Q: What chemical problem does this site pose for a binder?

A: It mixes two surfaces. Nonpolar side chains (valine, methionine, isoleucine, leucine, proline) want greasy partners, while lysines, arginines and acids among them want matching charge or hydrogen bonds. A binder has to satisfy both at once.

Q: The target is a bacterial cytoplasmic chaperone of the TorD family, and the binder is a small three-helix protein. Here are the starting sequences.
Target: MDIKEFVCREKKRGDCYRLLSACFYQPEKEVFIKEGIFENLASLLKEVSPEASDFAAEMGKVFLISGEVELNVDYAKLFVGPNELLAPPYGSVYLDGERRVMGDSTMEVIKMYEEQGLSIDKEFRNLPDHITVELEFMYYLIFRETEALEKSDIATALNSIKIQELFLNRFLNQWIQPFCNKMREGATNGFYRSLADCTLTFINSFHPGDVLPEELLNANAQV
Starting binder: MSEEEKEEISEMVDGLMEEVKEIADEIKDDEDPFDLTLAINLFYHKYDNFKFILKLSKQVEEMVPWVEEYEEILKEIMKEVRRLAKEYRER

This is the structural model for those sequences.
């Protein structure tokens, strides 16, 4: 794979993360359908993860025929609460010994964001380890990687790939399976079951740095 | 929609309102700047979740009788939290 083909594939991988994050927002049917989220996701996944692409296509079919109230009730029970969320969308609930929001792993995630030039301030309206934020962080890292490659900045690109590996290995990959299992168990609408399957299949299909073009392999070996 | 599902939504409204009040009260007492930032982030997140549940309550035509009262209480709590966040930044 030459570096131009690699950059193209990495941009698609990044867009998959961004679109999957969007699927975990409140299910506003008019917005989701108008933006073509599921069609775009399925198309991007066709080259990247064909099995995940099939789940994305199923998501779109079920979403289209589902009532908005039905989707909102499922979303509320799975992700909103109170108290007993069926599938809490925060890493610390799965990773920390006390199984609660804002745990020790949350502080570690904040530190990694800060090391990448991203700060959490008082205007931030989410929790740092919410599924949408962690998926968007992967998109951010991949965007930085591909931007660096387009400028022939190999060192920055390799560093971004390494940070992607560290983040997945320490955080997202560690909790995505039990999170998606709880979604499948708790969902009454097929949309959220298919979203769980799509997300898990996509994240399992890729490990950053598994397949690098020769230019990156040569630069990495010289270190 | 079943009467059980409507009751669940009503309980969610009440429960989330209590959670929002609890975190707002913690923000008023917080002395640590780092803890205050995280508490405010959690408050905004719970505030937005509560607004979503109120919207859902309206959609199912089984609105709790006190929805409008809750909306007004939330507005006042939000004003106070934003005032505190601004005062802290200025110190």
């Amino acid at each position: 794979m030459d570096i131009k083909e690699f950059v193209c594939r990495e941009k698609k991988r990044g867009d998959c993360y961004r679109l999957l994050s969007a699927c975990f927002y409140q299910p506003e049917k008019e917005v989701f359908i108008k933006e073509g989220i599921f069609e775009n996701l399925a198309s991007l996944l066709k080259e990247v993860s064909p099995e995940a692409s099939d789940f994305a296509a199923e998501m779109g079919k079920v979403f289209l025929i589902s009532g908005e109230v039905e989707l909102n009730v499922d979303y509320a029970k799975l992700f909103v609460g109170p108290n007993e969320l069926l599938a809490p969308p925060y890493g610390s609930v799965y990773l920390d010994g006390e199984r609660r929001v804002m745990g020790d792993s949350t502080m570690e995630v904040i530190k990694m964001y800060e090391e990448q030039g991203l700060s959490i301030d008082k205007e931030f309206r989410n929790l740092p380890d919410h599924i949408t934020v962690e998926l968007e962080f992967m998109y951010y890292l991949i965007f930085r990687e591909t931007e660096a490659l387009e400028k022939s900045d190999i060192a920055t690109a390799l560093n971004s790939i390494k940070i992607q590996e560290l983040f997945l290995n320490r955080f997202l990959n560690q909790w995505i399976q039990p999170f998606c299992n709880k979604m499948r168990e708790g969902a009454t609408n097929g949309f959220y079951r298919s979203l769980a399957d799509c997300t898990l299949t996509f994240i399992n299909s890729f490990h950053p740095g598994d397949v690098l073009p020769e230019e990156l392999l040569n630069a990495n070996a010289q270190v | 929609m079943s009467e059980e599902e409507k009751e669940e939504i009503s309980e969610m409204v009440d429960g989330l309102m209590e959670e929002v009040k609890e975190i707002a009260d913690e923000i008023k007492d917080d002395e640590d700047p780092f803890d205050l930032t995280l508490a405010i982030n959690l408050f905004y997140h719970k505030y937005d979740n509560f607004k979503f549940i109120l919207k859902l309550s309206k959609q199912v035509e089984e609105m709790v009788p006190w929805v409008e009262e809750y909306e007004e209480i939330l507005k006042e709590i939000m004003k106070e939290v934003r005032r505190l966040a601004k005062e802290y930044r200025e110190r």
How are the mutants judged?

A: By computation alone. A structure prediction model supplies the poses and an interface score decides each outcome; nothing here is measured in an assay. Each mutant is compared with the reference, the best design so far. All substitutions are in the binder.

Q: What would you expect from methionine 12 to glutamate, valine 20 to alanine and leucine 54 to tyrosine? Met12, on helix 1, touches the target's Ala76, Lys77 and Pro82. Val20 on helix 1 and Leu54 on helix 2 have no steady target contact.

A: Expect much weaker binding, by the prediction, so the reference stays. Glu12 finds no steady partner, and nearby Leu16 loses the target's Gly81 and Pro82. Probably a charged side chain is a poor replacement for a greasy one beside Ala76 and Pro82, though the three substitutions are not separated.

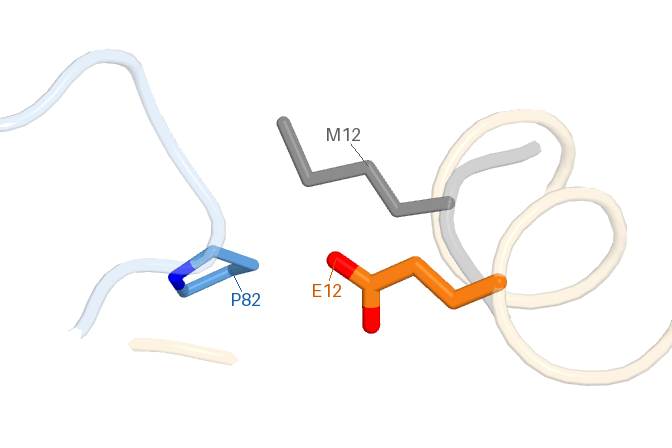
Binder methionine 12 to glutamate beside the target's Pro82, with the old side chain gray, the new one orange and the target blue. Each close-up shows one of several predicted models, with close polar atoms joined by dashes; the text counts only contacts that most of the models share.

Q: Rank glycine 15 to glutamate, leucine 38 to methionine and tyrosine 44 to leucine against the reference. Gly15, on helix 1, only grazes the target's Pro82. On helix 2, Leu38 sits against Met102, Met107 and Ile110, and Tyr44 against Lys122 and Arg125.

A: Neither leads; they are predicted to be equivalent, and the reference is kept. Met38 holds Met102 and Ile110 and swaps Met107 for Ile120. Leu44 keeps Arg125 and meets Glu123 instead of Lys122. Likely one flexible nonpolar side chain serves as well as another at 38.

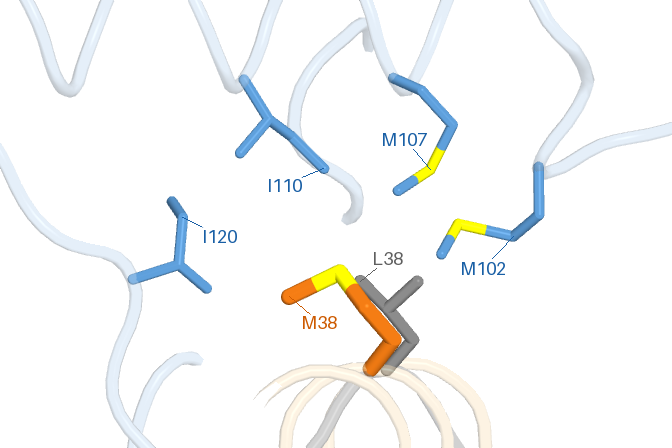
Binder leucine 38 to methionine among the target's Met102, Met107, Ile110 and Ile120.

Q: Categorise leucine 42 to glutamate, phenylalanine 52 to valine and isoleucine 53 to phenylalanine, all on helix 2. Leu42 touches the target's Leu127; Phe52 covers Gln26, Asn72, Tyr75, Ala76 and Val80; Ile53 meets Val80.

A: Affinity-reducing, as modelled, so the reference stands. Glu42 still lies against Leu127, Val52 reaches only Gln26, and Phe53 turns to Asn72, Val73 and Ala76. Valine is probably too small to cover what Phe52 covered, and an acid suits Leu127 poorly.

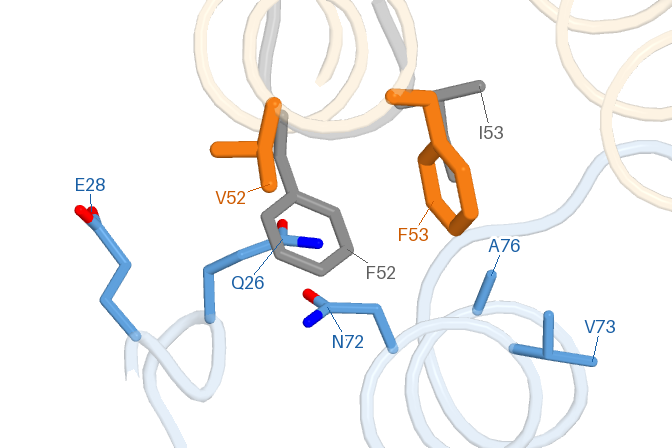
Binder phenylalanine 52 to valine and isoleucine 53 to phenylalanine near the target's Gln26, Asn72, Val73 and Ala76.

Q: Is tyrosine 44 to glutamate, with leucine 56 to serine and glutamine 59 to arginine, an upgrade? All three are on helix 2. Tyr44 touches the target's Lys122 and Arg125, Leu56 touches Asn72 and Val73, and Gln59 hydrogen-bonds to Asn72.

A: No, it's a large predicted downgrade, and the reference is unchanged. The model finds no placement it trusts, so there are no new contacts to read. Serine 56 may be too small and polar beside Val73. Charge alone would not condemn Glu44, which faces a lysine and an arginine.

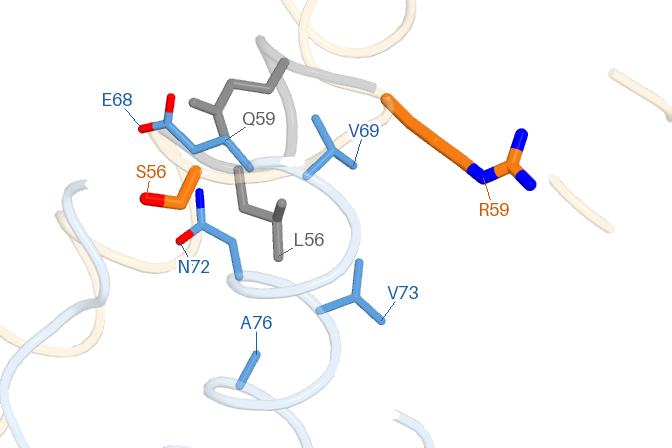
Binder leucine 56 to serine and glutamine 59 to arginine near the target's Glu68, Val69, Asn72 and Val73.

Q: If glutamate 11 became arginine, phenylalanine 34 leucine and leucine 56 valine, would the binder lose grip? Glu11, on helix 1, just reaches the target's Pro82. On helix 2, Phe34 rests on Met107 and Leu56 on Asn72 and Val73.

A: No, its predicted grip stays about the same, and the reference is retained. Leu34 still meets Met107, and Val56 still meets Asn72 and Val73; Arg11 has no steady contact. The likely reason is that both helix 2 changes keep a nonpolar side chain in place.

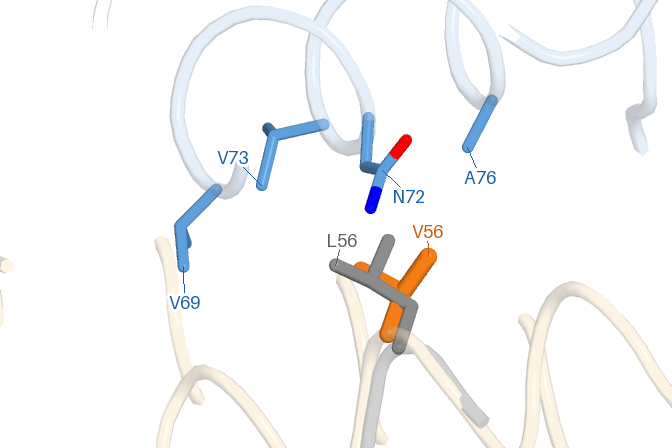
Binder leucine 56 to valine near the target's Val69, Asn72 and Val73.

Q: Up, down or flat: glycine 15 to glutamate, asparagine 41 to glutamine and histidine 45 to phenylalanine? Gly15 is the helix 1 residue near the target's Pro82. On helix 2, Asn41 hydrogen-bonds to the backbone of Asp121 and Phe124, and His45 hydrogen-bonds to Tyr90 and Asn126 while also touching Leu127.

A: Down, by prediction, and the reference holds. Gln41 now bonds to the backbone of Asn126 and touches Pro128. Phe45 keeps Tyr90 and Leu127 but loses both hydrogen bonds. Its side chain cannot form them, which probably contributes.

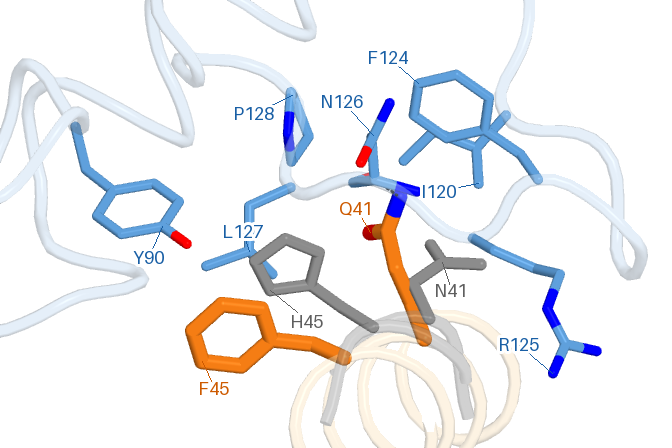
Binder asparagine 41 to glutamine and histidine 45 to phenylalanine near the target's Tyr90, Phe124, Asn126, Leu127 and Pro128.

Q: What would you expect from methionine 1 to serine, leucine 42 to methionine and leucine 56 to isoleucine? Met1, in the leading loop, brushes the target's Val69 and Val73. On helix 2, Leu42 touches Leu127, and Leu56 touches Asn72 and Val73.

A: Expect stronger binding, according to the model. This mutant becomes the reference, carrying Ser1, Met42 and Ile56 forward. Met42 adds Val101 to Leu127, and Ile56 meets Glu68, Val69 and Asn72. Both keep nonpolar character, which plausibly helps, but the gain cannot be assigned to either.

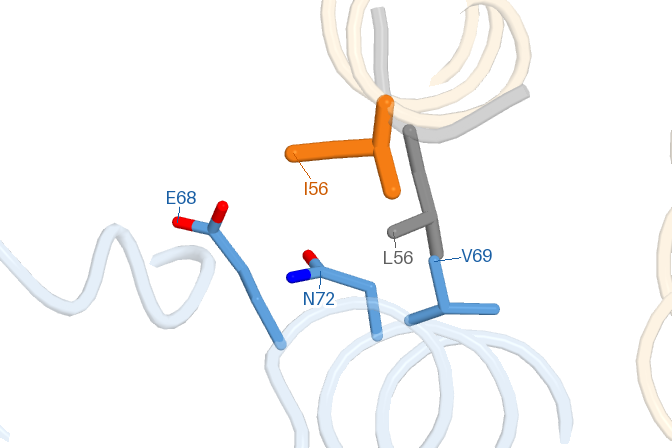
Binder leucine 56 to isoleucine near the target's Glu68, Val69 and Asn72.

Q: Rank glutamate 5 to arginine, threonine 37 to tyrosine and lysine 55 to alanine against the new reference. Glu5, on helix 1, touches the target's Val69 and hydrogen-bonds to the backbone of Glu70. On helix 2, Thr37 touches Asp121 and Lys122, with a hydrogen bond to Lys122, and Lys55 forms a salt bridge with Glu28.

A: The reference is predicted to bind more strongly and remains in place. Arg5 and Ala55 have no steady contact, while Tyr37 moves to Met102 and Ile120. Losing several polar contacts together is a likely cause.

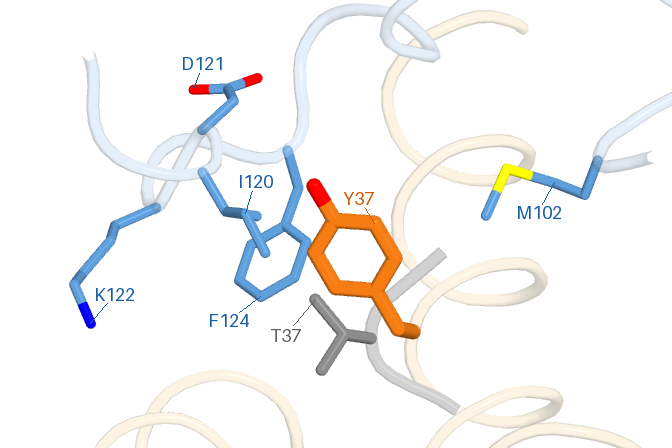
Binder threonine 37 to tyrosine near the target's Met102, Ile120, Asp121 and Lys122.

Q: Categorise glutamate 5 to isoleucine, methionine 42 to alanine and methionine 78 to leucine. Glu5 has the Val69 and Glu70 contacts just described. Met42, on helix 2, lies on the target's Val101 and Leu127; Met78, on helix 3, only skims Arg125.

A: Affinity-reducing, and strongly so in the prediction; the reference stays. The pose shifts, Ile5 and Leu78 find nothing steady, and Ala42 scarcely meets Leu127. Alanine is probably too small to fill the space methionine filled.

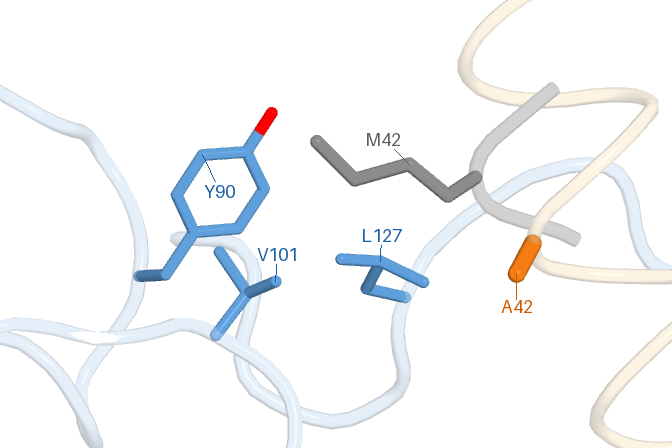
Binder methionine 42 to alanine near the target's Tyr90, Val101 and Leu127.

Q: Is leucine 16 to tyrosine, with methionine 42 to leucine and isoleucine 56 to leucine, an upgrade? Leu16, on helix 1, touches the target's Gly81 and Pro82. On helix 2, Met42 touches Val101 and Leu127, and Ile56 touches Glu68, Val69 and Asn72.

A: No, it's a predicted downgrade, so nothing is carried forward. Tyr16 keeps its contacts and adds Val80, including a hydrogen bond to its backbone. Leu42 keeps only Leu127, and Leu56 meets Asn72 and Val73. Glu5 loses Val69 and Glu70, but the contacts do not clearly explain the result.

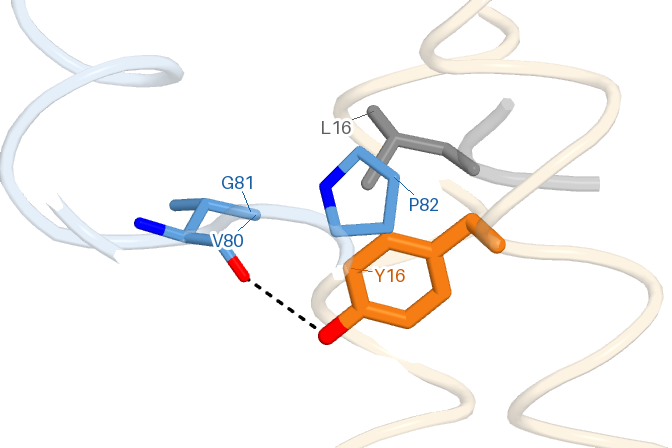
Binder leucine 16 to tyrosine near the target's Val80, Gly81 and Pro82.

Q: Would glutamine 59 to arginine, arginine 82 to lysine and arginine 89 to glutamate cost the binder its grip? Gln59, at the end of helix 2, hydrogen-bonds to the target's Glu68 and touches Val69. On helix 3, Arg82 and Arg89 both pair with Glu123, though Arg82 also sits near the like-charged Arg125.

A: No, its grip is predicted to stay about the same, and the reference is kept. Arg59 forms a salt bridge with Glu68, Lys82 loses its partner, and Glu89 settles against Lys122. Charge contacts gained and lost may roughly cancel.

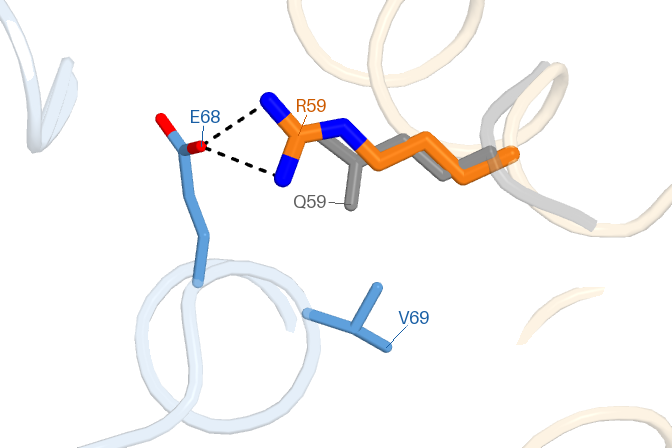
Binder glutamine 59 to arginine near the target's Glu68 and Val69.

Q: Up, down or flat: glycine 15 to leucine, tyrosine 44 to tryptophan and tyrosine 88 to alanine? Gly15, on helix 1, barely meets the target's Pro82. Tyr44, on helix 2, touches Glu123 and Arg125, and Tyr88, on helix 3, grazes Lys122.

A: Down, in the model's estimate, and the reference survives. The pose shifts. Trp44 keeps Arg125 but not Glu123, Leu15 and Ala88 have no steady contact, and Glu5 loses Val69 and Glu70. Tryptophan's extra bulk may fit badly, but the substitutions are not isolated.

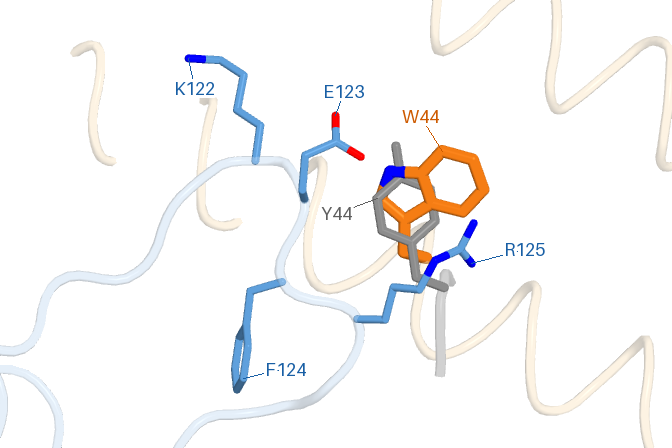
Binder tyrosine 44 to tryptophan near the target's Lys122, Glu123, Phe124 and Arg125.

Q: What would you expect from threonine 37 to glutamate, isoleucine 40 to tyrosine and isoleucine 56 to phenylalanine, all on helix 2? Thr37 touches the target's Asp121 and Lys122 and hydrogen-bonds to the latter, Ile40 touches Lys122, and Ile56 touches Glu68, Val69 and Asn72.

A: Expect far weaker binding, on this prediction; the reference is unchanged. No reliable pose emerges, so the cause stays open. Phenylalanine may be too large at 56, where smaller nonpolar side chains have been accommodated.

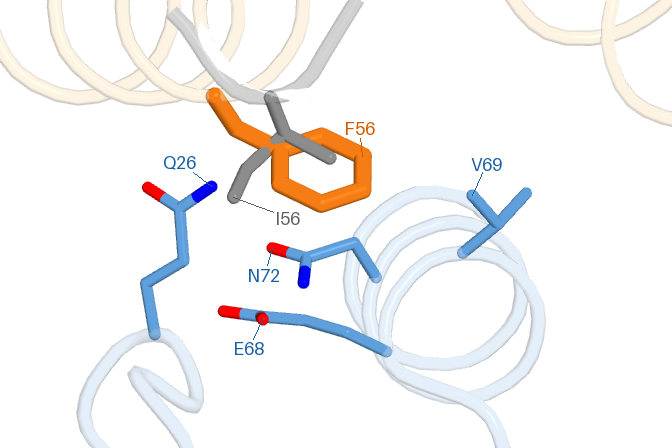
Binder isoleucine 56 to phenylalanine near the target's Gln26, Glu68, Val69 and Asn72.

Q: Rank phenylalanine 34 to tryptophan, histidine 45 to aspartate and arginine 82 to lysine against the reference. On helix 2, Phe34 touches the target's Met107 and Ile110, and His45 hydrogen-bonds to Asn126 and touches His130. Arg82, on helix 3, pairs with Glu123 near Arg125.

A: The reference is predicted to bind much more strongly, and it stays. The mutant's placement is too uncertain to give contacts. Aspartate is smaller than histidine and has no aromatic ring, a plausible weakness at 45.

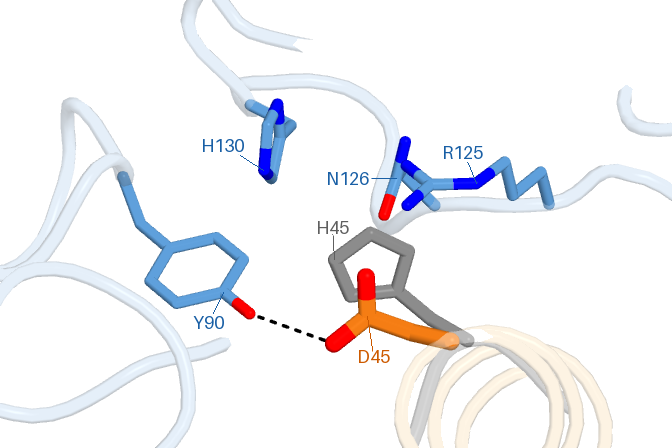
Binder histidine 45 to aspartate near the target's Tyr90, Arg125, Asn126 and His130.

Q: Categorise glutamate 19 to serine, lysine 46 to threonine and phenylalanine 52 to serine. Glu19, on helix 1, hydrogen-bonds to the backbone of the target's Asn83. On helix 2, Lys46 does the same to Val80, and Phe52 covers Gln26, Glu28 and Asn72.

A: Affinity-reducing by a large predicted margin, so the reference holds. Ser19 just reaches Pro82, and Thr46 has no steady contact. Ser52 hydrogen-bonds to Gln26 but gives up Glu28 and Asn72. Serine is probably too small to replace the aromatic ring.

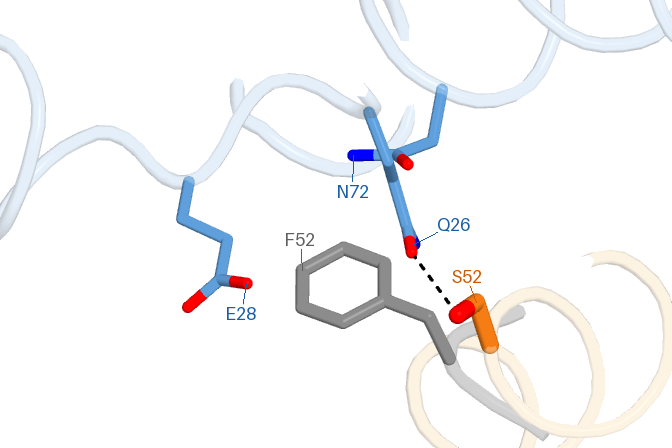
Binder phenylalanine 52 to serine near the target's Gln26, Glu28 and Asn72.

Q: Is glutamate 19 to tyrosine, with phenylalanine 52 to tyrosine and tyrosine 88 to methionine, an upgrade? Glu19 and Phe52 have the contacts just given, and Tyr88, on helix 3, grazes the target's Lys122.

A: No, it's a steep downgrade in the prediction, and the reference remains. Tyr52 still touches Gln26 and Asn72, adds Tyr75, and hydrogen-bonds to Asn72, so its contacts do not explain the fall. Tyr19 and Met88 hold nothing steadily; losing Glu19's hydrogen bond may matter.

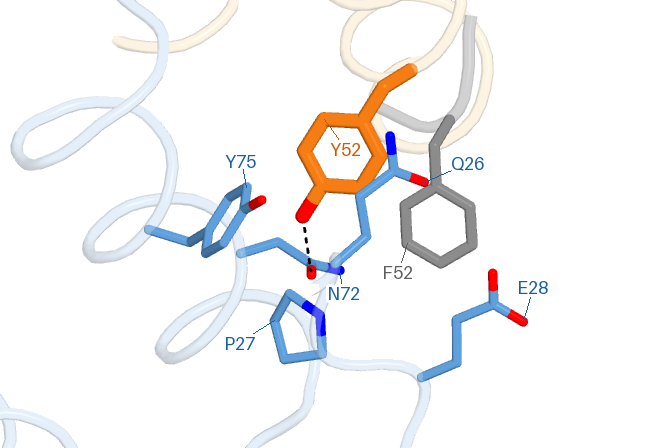
Binder phenylalanine 52 to tyrosine near the target's Gln26, Glu28, Asn72 and Tyr75.

Q: Would glutamate 19 to methionine, tyrosine 44 to valine and histidine 45 to asparagine loosen the grip? Glu19 bonds to the backbone of the target's Asn83. On helix 2, Tyr44 touches Glu123 and Arg125, and His45 touches Asn126 and His130, with a hydrogen bond to Asn126.

A: Yes, its grip is predicted to loosen greatly, and the reference is kept. Again the model commits to no pose. Valine and asparagine are both smaller and lack aromatic rings, which may leave this neighbourhood poorly covered.

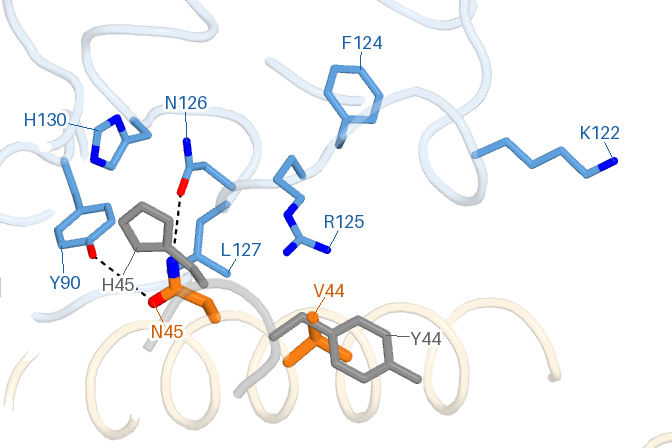
Binder tyrosine 44 to valine and histidine 45 to asparagine near the target's Tyr90, Arg125, Asn126 and His130.

Q: Up, down or flat: methionine 17 to glutamate, methionine 42 to leucine and glutamate 71 to glutamine? Met17, on helix 1, and Glu71, on helix 3, have no steady target contact. Met42, on helix 2, touches the target's Val101 and Leu127.

A: Up, as predicted, and this mutant becomes the reference with all three substitutions. Glu17 forms a salt bridge with Arg125, a sensible match of opposite charges. Leu42 keeps Leu127, and Gln71 has no steady contact. The pose also shifts, bringing Ala24 and Ile27 against Lys122, so the gain cannot be pinned on one change.

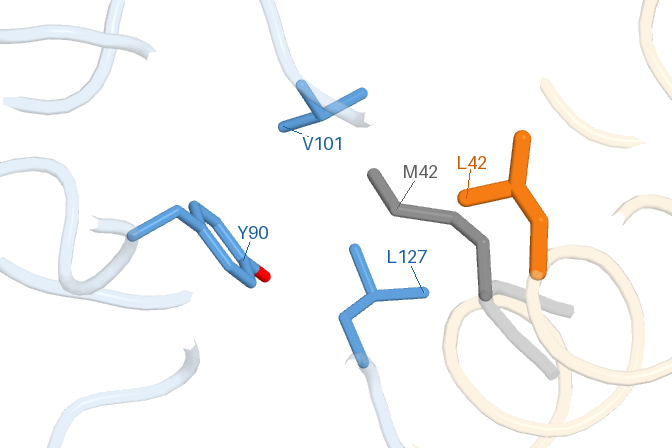
Binder methionine 42 to leucine near the target's Tyr90, Val101 and Leu127.

Q: Which design is best overall?

A: That last mutant, predicted to be far better than the start. It differs from it by Ser1, Glu17, Ile56 and Gln71; position 42 is leucine again.
Final binder: SSEEEKEEISEMVDGLEEEVKEIADEIKDDEDPFDLTLAINLFYHKYDNFKFILKISKQVEEMVPWVEEYQEILKEIMKEVRRLAKEYRER

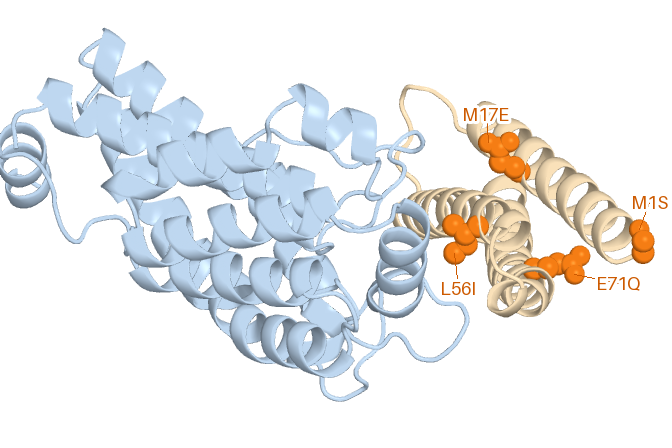
The whole final complex, with the target pale blue, the binder pale orange and the side chains that differ from the start as orange spheres.

Q: So what does this target want from a binder?

A: The predictions favor a helix 2 that carries most of the interface. Positions 34, 38 and 42 want nonpolar side chains against the target's Met102, Met107, Ile110 and Leu127. Leucine and methionine both appear in good designs at 42, while glutamate and alanine occur only in weaker mutants. Position 56 accepts leucine, isoleucine or valine; serine and phenylalanine there accompany large losses.

Phenylalanine is the safest choice at 52, near Gln26 and Asn72, since valine, serine and tyrosine all come with losses. Asn41 and His45 supply hydrogen bonds around Phe124 and Asn126, and no replacement tried at either keeps pace. At 44, tyrosine is favored, leucine is tolerated once, and glutamate, tryptophan and valine all appear in weaker mutants.

For charge, acids facing the target's basic residues look useful: Glu17 and Asp48 pair with Arg125, and Glu62 with Lys77. In the final pose, helix 3 covers Pro82 with Trp66, Tyr70 and Ile73, though none of these was varied. Avoid putting charge into greasy contacts or shrinking large side chains. Because substitutions came in threes, these remain leanings, not isolated effects.